# Tuning a nanobody against fungal FK506-binding protein 1B

The target is FK506-binding protein 1B from fungi.

Target sequence: MGLEKQTLRMGNGKDHPQPGDPVELNYTGYLYDESNPDHHKGKEFDSSKRRGPLKATIGAGDVIRGWDEGVRQMSLGEKAILTMSGEYAYGEKGFPGLIPPNASLVFEVELLKIKDHGLD

Starting nanobody, numbered sequentially along the chain: QLQLVETGGGLVKPGGSLRLSCVVSGFTSGNYISAWVRQAPGKELEWVSSINQDVGLIYYEDSVKGRFTISTDNAKNTLYLQMSSLKPEDTAVYYCARHSLLRPGADYWGQGTQVTVSS

Predicted starting complex, target first:
């Protein structure tokens, strides 16, 4: 419950996004399905497959809360499952026809890039 | 920046048909849902239909299912709502909207077009 991360493939273990960092991510988003043994992945509602990696700023409210907090726990190259309650996603309003009110979600996320400028 | 412009509203008798169009211009990053949302006089906004082309999902509110059809023409960057078997309760301002999935606050709305169903 809340926000949970499960690593599927380890990243480099040392480079983590900091608040304000631009990142690039591949992802697939699913409704939470308690009955599915494959990480509770229910119906797919979104993915980066068609339009390519999502470019976003982490820790800045640029993305939903579960990503702002969850992606910061990942290292460069990591693939992980982020499981989140509605508070970390679309809340009471959901997204009509796509995300029910208060729905829990499962994202498979791959952290492809953290900013393109060097260490300070 | 996106701009959305609705056309096709008007006055029609019960049982009639109208086709709403929404021409989209501009560009945004990330995936989105395209939607038709309506507001009847004195009522709150009601989501009528939506389409997520990236995963192939279409939604209809129960009261319009079977009567309304949402579609797109990507070559013309246009979203449509074909309305048939119109009823007086379909009277509303109809808005075209585009909603970002992962980026809260990146929602775009048109100006609305009036649909009036009256005998």
């Amino acid at each position: 419950m809340g926000l949970e991360k499960q690593t599927l493939r380890m990243g480099n273990g040392k480079d983590h996004p900091q608040p304000g960092d631009p990142v690039e991510l591949n992802y697939t988003g699913y409704l939470y399905d308690e009955s599915n043994p494959d990480h509770h992945k229910g119906k797919e509602f979104d993915s980066s497959k068609r339009r390519g990696p999502l470019k976003a700023t982490i820790g800045a409210g640029d993305v939903i809360r579960g990503w702002d907090e969850g992606v910061r726990q990942m290292s460069l190259g990591e693939k992980a499952i982020l499981t989140m309650s509605g508070e970390y996603a679309y809340g009471e309003k959901g997204f009509p026809g796509l995300i029910p009110p208060n729905a829990s979600l499962v994202f498979e996320v791959e952290l492809l890039k953290i900013k393109d400028h060097g260490l300070d | 920046q996106l701009q959305l412009v609705e056309t096709g509203g008007g006055l029609v008798k019960p049982g009639g048909s109208l086709r709403l169009s929404c021409v989209v211009s501009g560009f945004t990053s990330g995936n989105y849902i395209s939607a038709w949302v309506r507001q009847a006089p004195g009522k709150e906004l009601e989501w009528v239909s939506s389409i997520n082309q990236d995963v192939g999902l279409i939604y209809y509110e129960d009261s319009v299912k079977g009567r309304f059809t949402i579609s797109t023409d990507n070559a013309k960057n246009t979203l449509y709502l074909q309305m048939s078997s119109l009823k007086p309760e379909d009277t509303a301002v109809y808005y075209c909207a585009r909603h970002s999935l992962l980026r809260p606050g990146a929602d775009y709305w048109g100006q609305g077009t009036q649909v009036t169903v009256s005998s």

All structures and binding effects described here are computed rather than measured.

## 1. What does Asn52Lys do?

In the nanobody's CDR2 loop, Asn52 hydrogen-bonds to the backbone of target Phe45. Swapping it for lysine is predicted to strengthen binding, and this mutant becomes the baseline. Lys52 lies against target Asp46 and forms a salt bridge with it. That charge pairing probably outweighs the cost to binder Asp54, which loses its salt bridge to target Arg51 and sits near the similarly charged Asp46.

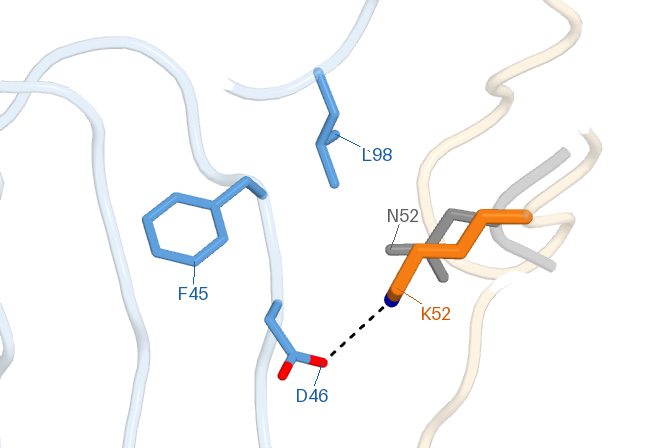
Asn52Lys, with the old side chain gray, the new one orange, and target Phe45, Asp46 and Leu98 blue. Throughout, dashed lines are the polar contacts of just the one model drawn; a bond that most other predictions lack is treated as absent in the text.

## 2. How does Ile33Val fare?

Ile33, in CDR1, touches target Phe95 and Leu98. With valine, predicted binding is about the same, so the baseline stays. The shorter side chain keeps Phe95 but lets go of Leu98, suggesting that the latter contact adds little here.

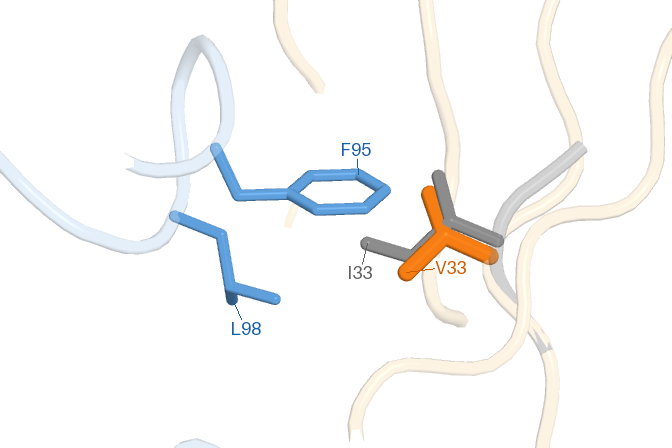
Ile33Val beside target Phe95 and Leu98.

## 3. What follows from Arg103Gln?

Arg103, in CDR3, forms a salt bridge with target Asp62. The predicted effect of glutamine is neutral, and arginine is retained. Gln103 only grazes target Leu54, Lys55, Ala56, Asp62 and Val63, so the salt bridge appears dispensable.

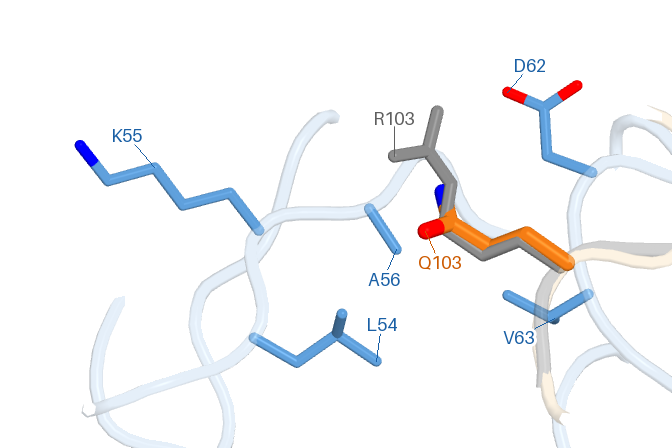
Arg103Gln with target Leu54, Lys55, Ala56, Asp62 and Val63.

## 4. Does Tyr59Trp change the fit?

Tyr59 of CDR2 rests against Pro96 and Gly97 in a target loop. Tryptophan is predicted to weaken binding greatly and is dropped. The mutant cannot be placed reliably on the target, so its contacts are unknown. The larger ring system may not fit beside this loop.

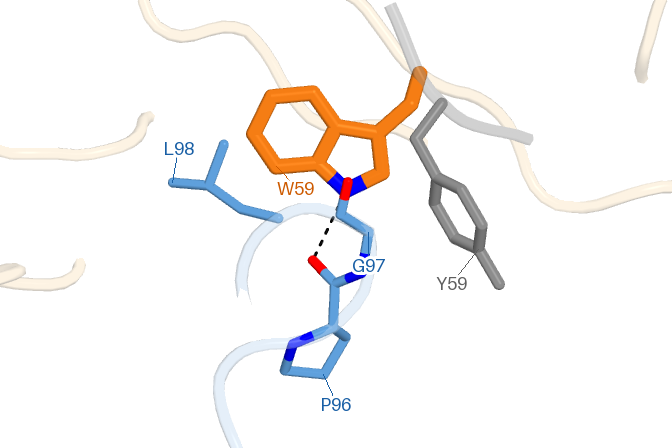
Tyr59Trp near target Pro96, Gly97 and Leu98.

## 5. What happens with Leu101Phe?

Leu101 of CDR3 contacts target Phe45, Asp46, Phe95 and Leu98, while its backbone hydrogen-bonds to target Tyr90. The predicted effect is negative, and leucine stays. No dependable model of the complex emerges, but a rigid aromatic ring may suit this largely hydrophobic space less well than leucine's flexible, forked chain.

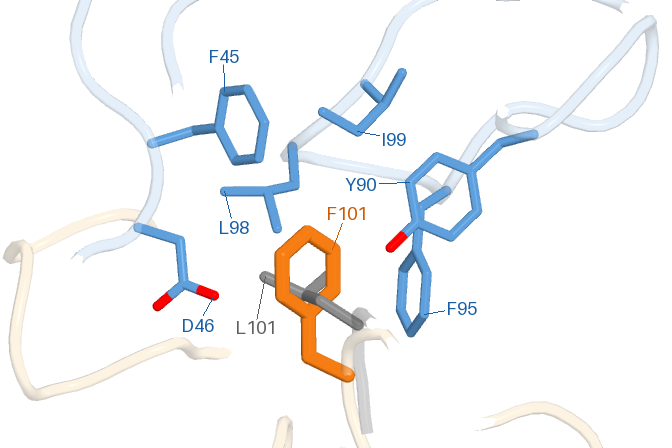
Leu101Phe among target Phe45, Asp46, Tyr90, Phe95 and Leu98.

## 6. What is the effect of Leu57Phe?

In the baseline, CDR2's Leu57 lies against target Gly97 and Leu98. Phenylalanine is predicted to strengthen binding and is carried forward. It keeps both contacts and also reaches target Phe95, although a few contacts elsewhere lapse. A flat ring plausibly lies along this loop better than leucine does.

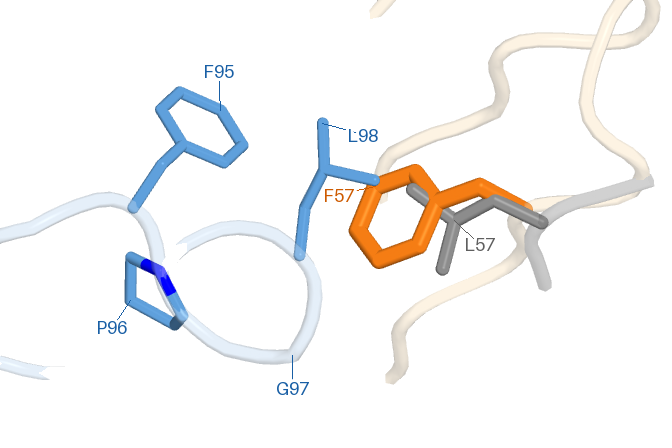
Leu57Phe beside target Phe95, Pro96, Gly97 and Leu98.

## 7. How does Arg103Asn compare?

Binder Arg103 leans on target Asp62 and pairs with its charge. Asparagine has a negative predicted effect and is set aside. It still touches Asp62, without the salt bridge, and binder Phe57 loses contact with target Phe95. Since uncharged glutamine is tolerated, shorter reach is a likelier cause than lost charge alone.

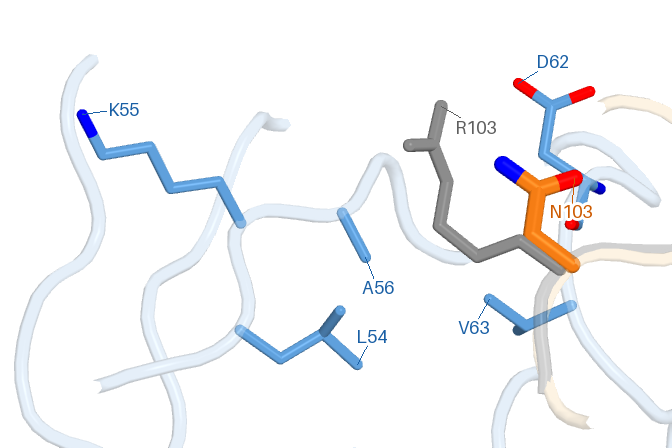
Arg103Asn with target Leu54, Ala56, Asp62 and Val63.

## 8. What does Leu101Trp do?

Binder Leu101 now sits against target Phe45, Tyr90 and Phe95, with its backbone bonded to Tyr90. The predicted effect of tryptophan is strongly negative, leaving the baseline unchanged. The mutant's placement is uncertain, but a larger penalty than with phenylalanine is consistent with limited room.

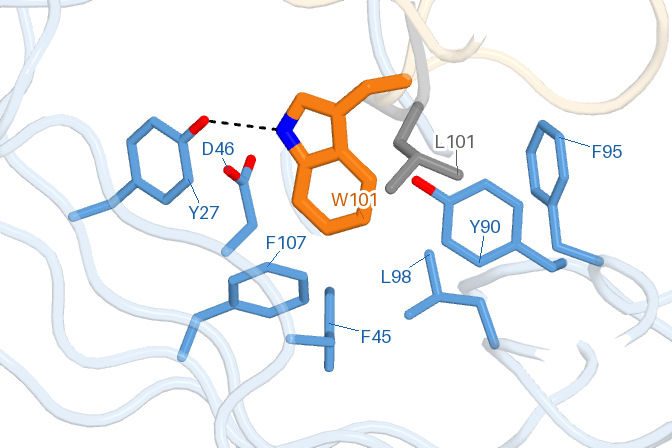
Leu101Trp among target Tyr27, Phe45, Tyr90, Phe95 and Phe107.

## 9. Does His99Gln make a difference?

His99 of CDR3 touches target Phe95. Predicted binding hardly changes with glutamine, so histidine remains. Gln99 keeps that contact, while binder Leu101 gains target Leu98 and binder Phe57 loses target Phe95. The histidine ring itself seems unnecessary.

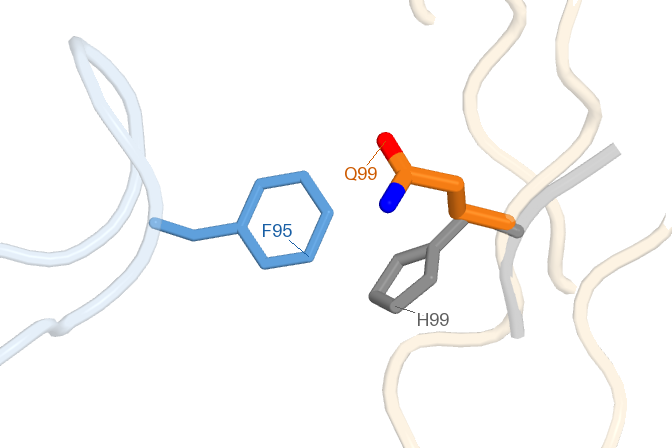
His99Gln next to target Phe95.

## 10. What happens with Leu102His?

Leu102 of CDR3 nestles among target Tyr27, Leu54, Ile64, Trp67 and Phe107, with a backbone-to-backbone hydrogen bond to Ile64. Histidine is predicted to weaken binding sharply and is not kept. It preserves the backbone bond and adds hydrogen bonds to target Asp46 and Tyr90, but loses the packing against Leu54 and Ile64. Those new bonds probably cannot repay the cost of burying a polar ring in a hydrophobic pocket.

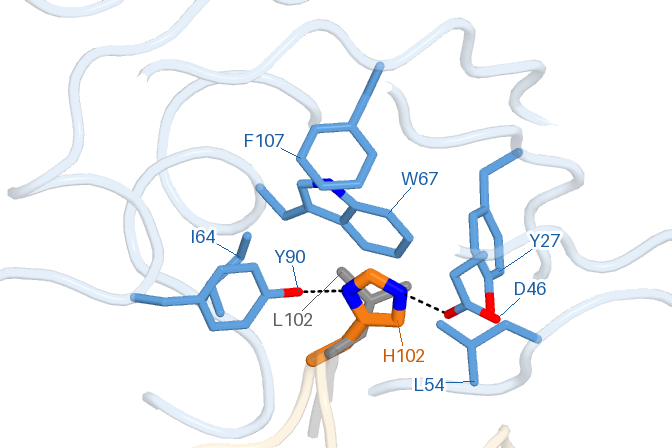
Leu102His among target Tyr27, Asp46, Ile64, Trp67, Tyr90 and Phe107.

## 11. How does Leu102Ile fare?

This swap starts from the same binder leucine, surrounded by target Tyr27, Leu54, Ile64, Trp67 and Phe107. The predicted effect is positive, and Ile102 joins the baseline. It trades packing against Ile64 for target Val63, keeping the other contacts and the backbone bond. Elsewhere, binder Lys52 gains a hydrogen bond to the backbone of target Phe45. Moving the branch point may improve the fit while keeping the side chain nonpolar.

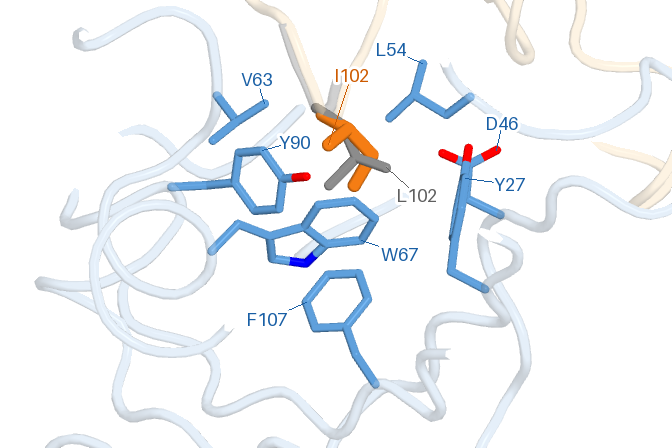
Leu102Ile among target Tyr27, Leu54, Val63, Trp67 and Phe107.

## 12. What follows from Phe57His?

Binder Phe57 covers target Phe95, Gly97 and Leu98. Histidine leaves predicted binding roughly level, so phenylalanine stays. His57 holds Gly97 and Leu98 but not Phe95, and several other contacts shift. This suggests that a flat ring matters more here than reaching Phe95.

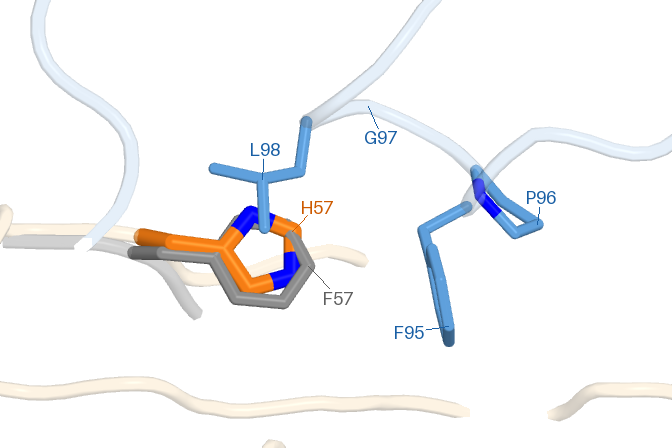
Phe57His beside target Phe95, Pro96, Gly97 and Leu98.

## 13. What is the effect of Arg103Val?

Binder Arg103 now runs along target Leu54, Ala56 and Asp62, still making its salt bridge. Valine is predicted to weaken binding and is discarded. It merely brushes target Asp62 and Val63. Like asparagine, it is probably too short to span this surface.

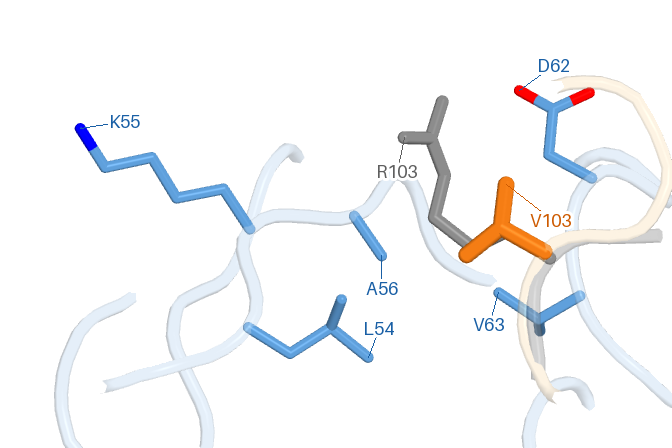
Arg103Val with target Leu54, Ala56, Asp62 and Val63.

## 14. What does Arg103Gln do on this baseline?

With Phe57 and Ile102 now in the binder, glutamine replaces an arginine that touches target Leu54 and Ala56 and bridges to Asp62. No appreciable change in binding is predicted, and Arg103 remains. This time Gln103 hydrogen-bonds to Asp62 and to the backbone of target Lys55. A long polar side chain can apparently stand in for the charged one.

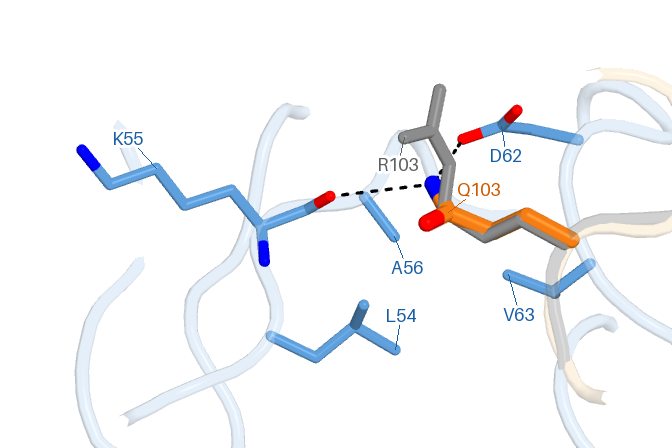
Arg103Gln near target Leu54, Lys55, Ala56 and Asp62.

## 15. How does Leu101Val compare?

Binder Leu101 contacts target Phe45, Asp46, Tyr90, Phe95 and Ile99, and keeps its backbone bond to Tyr90. Valine has a large negative predicted effect, so the baseline holds. There is no trustworthy structure to inspect, but valine may leave the space underfilled. With both larger and smaller residues disfavored, leucine's size and shape seem to matter.

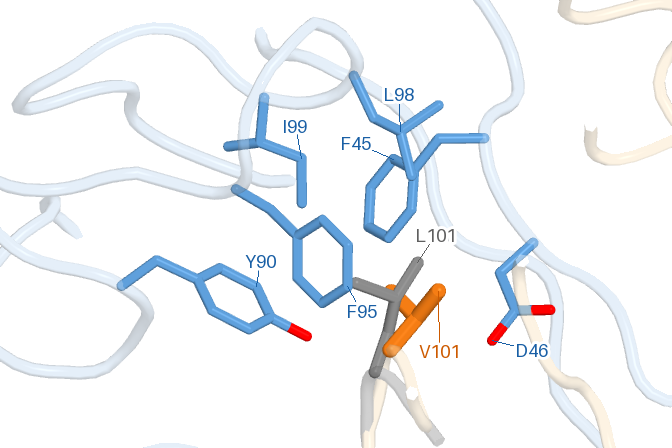
Leu101Val among target Phe45, Asp46, Tyr90, Phe95 and Ile99.

## 16. What does Ile33Val do on this baseline?

Binder Ile33 now touches only target Phe95. Valine is predicted to strengthen binding and enters the baseline. Val33 keeps that contact, and binder Leu101 loses target Ile99, neither of which explains the gain. The same swap is neutral in mutant 2, so its value may depend on the swaps adopted since.

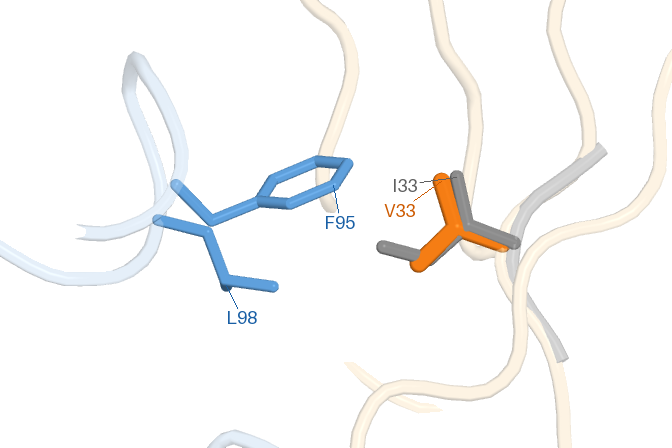
Ile33Val with target Phe95 and Leu98.

## 17. What happens with Pro104Val?

Pro104 of CDR3 rests on target Ile64. The predicted effect of valine is negative, and proline stays. Val104 touches target Asp62, Val63 and Ile64 and forms a backbone-to-backbone hydrogen bond with Asp62. However, binder Ser29 loses its packing against target Leu54 and Lys55, and binder Phe57 loses target Phe95. Proline's rigidity may hold the loop in a shape worth more than the added contacts.

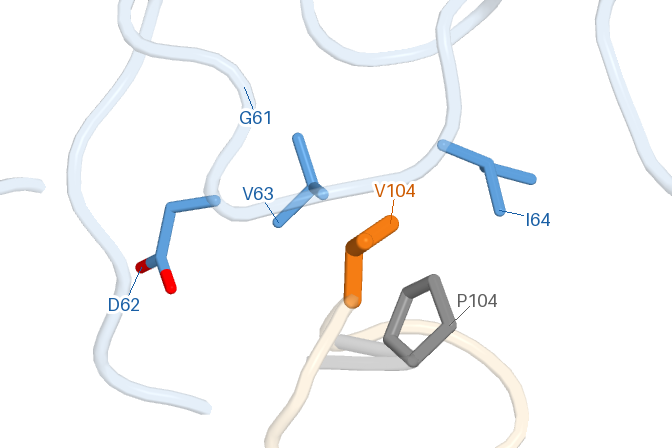
Pro104Val beside target Gly61, Asp62, Val63 and Ile64.

## Which design comes out ahead?

The best design carries Ile33Val, Asn52Lys, Leu57Phe and Leu102Ile. It is predicted to bind far better than the starting nanobody, with moderate confidence in the modelled interface.

Final sequence: QLQLVETGGGLVKPGGSLRLSCVVSGFTSGNYVSAWVRQAPGKELEWVSSIKQDVGFIYYEDSVKGRFTISTDNAKNTLYLQMSSLKPEDTAVYYCARHSLIRPGADYWGQGTQVTVSS

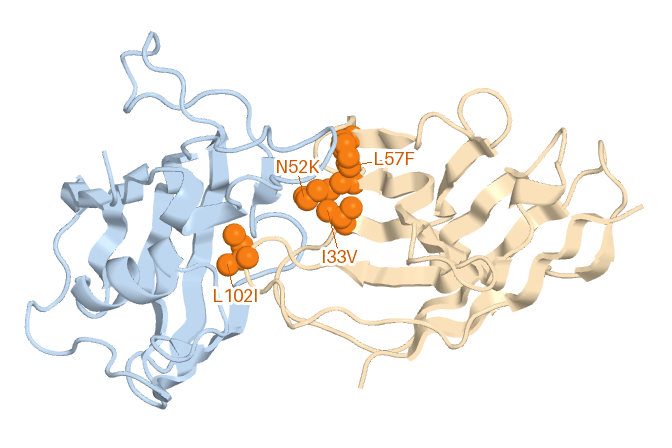
The whole final complex, with the target pale blue, the binder pale orange, and side chains that differ from the start as orange spheres.

## What does this target want from a binder?

The predictions favor a closely fitted aliphatic pair in CDR3. Isoleucine at binder position 102 suits the pocket lined by target Tyr27, Val63, Trp67 and Phe107, while leucine at 101 fits against target Phe45, Tyr90 and Phe95. Backbone hydrogen bonds to target Ile64 and Tyr90 accompany this packing.

Around that core, they favor lysine at binder position 52 to pair with target Asp46, a flat ring at 57 along target Gly97 and Leu98, and a long polar or positively charged side chain at 103 near target Asp62. Valine at 33 helps only in the later setting, and position 99 accepts histidine or glutamine.

They argue against aromatic rings or valine at binder position 101, histidine at 102, short side chains at 103, tryptophan in place of Tyr59 and valine in place of Pro104. Extra hydrogen bonds do not by themselves improve predicted binding, and shape and hydrophobic fit appear to count for more at the core.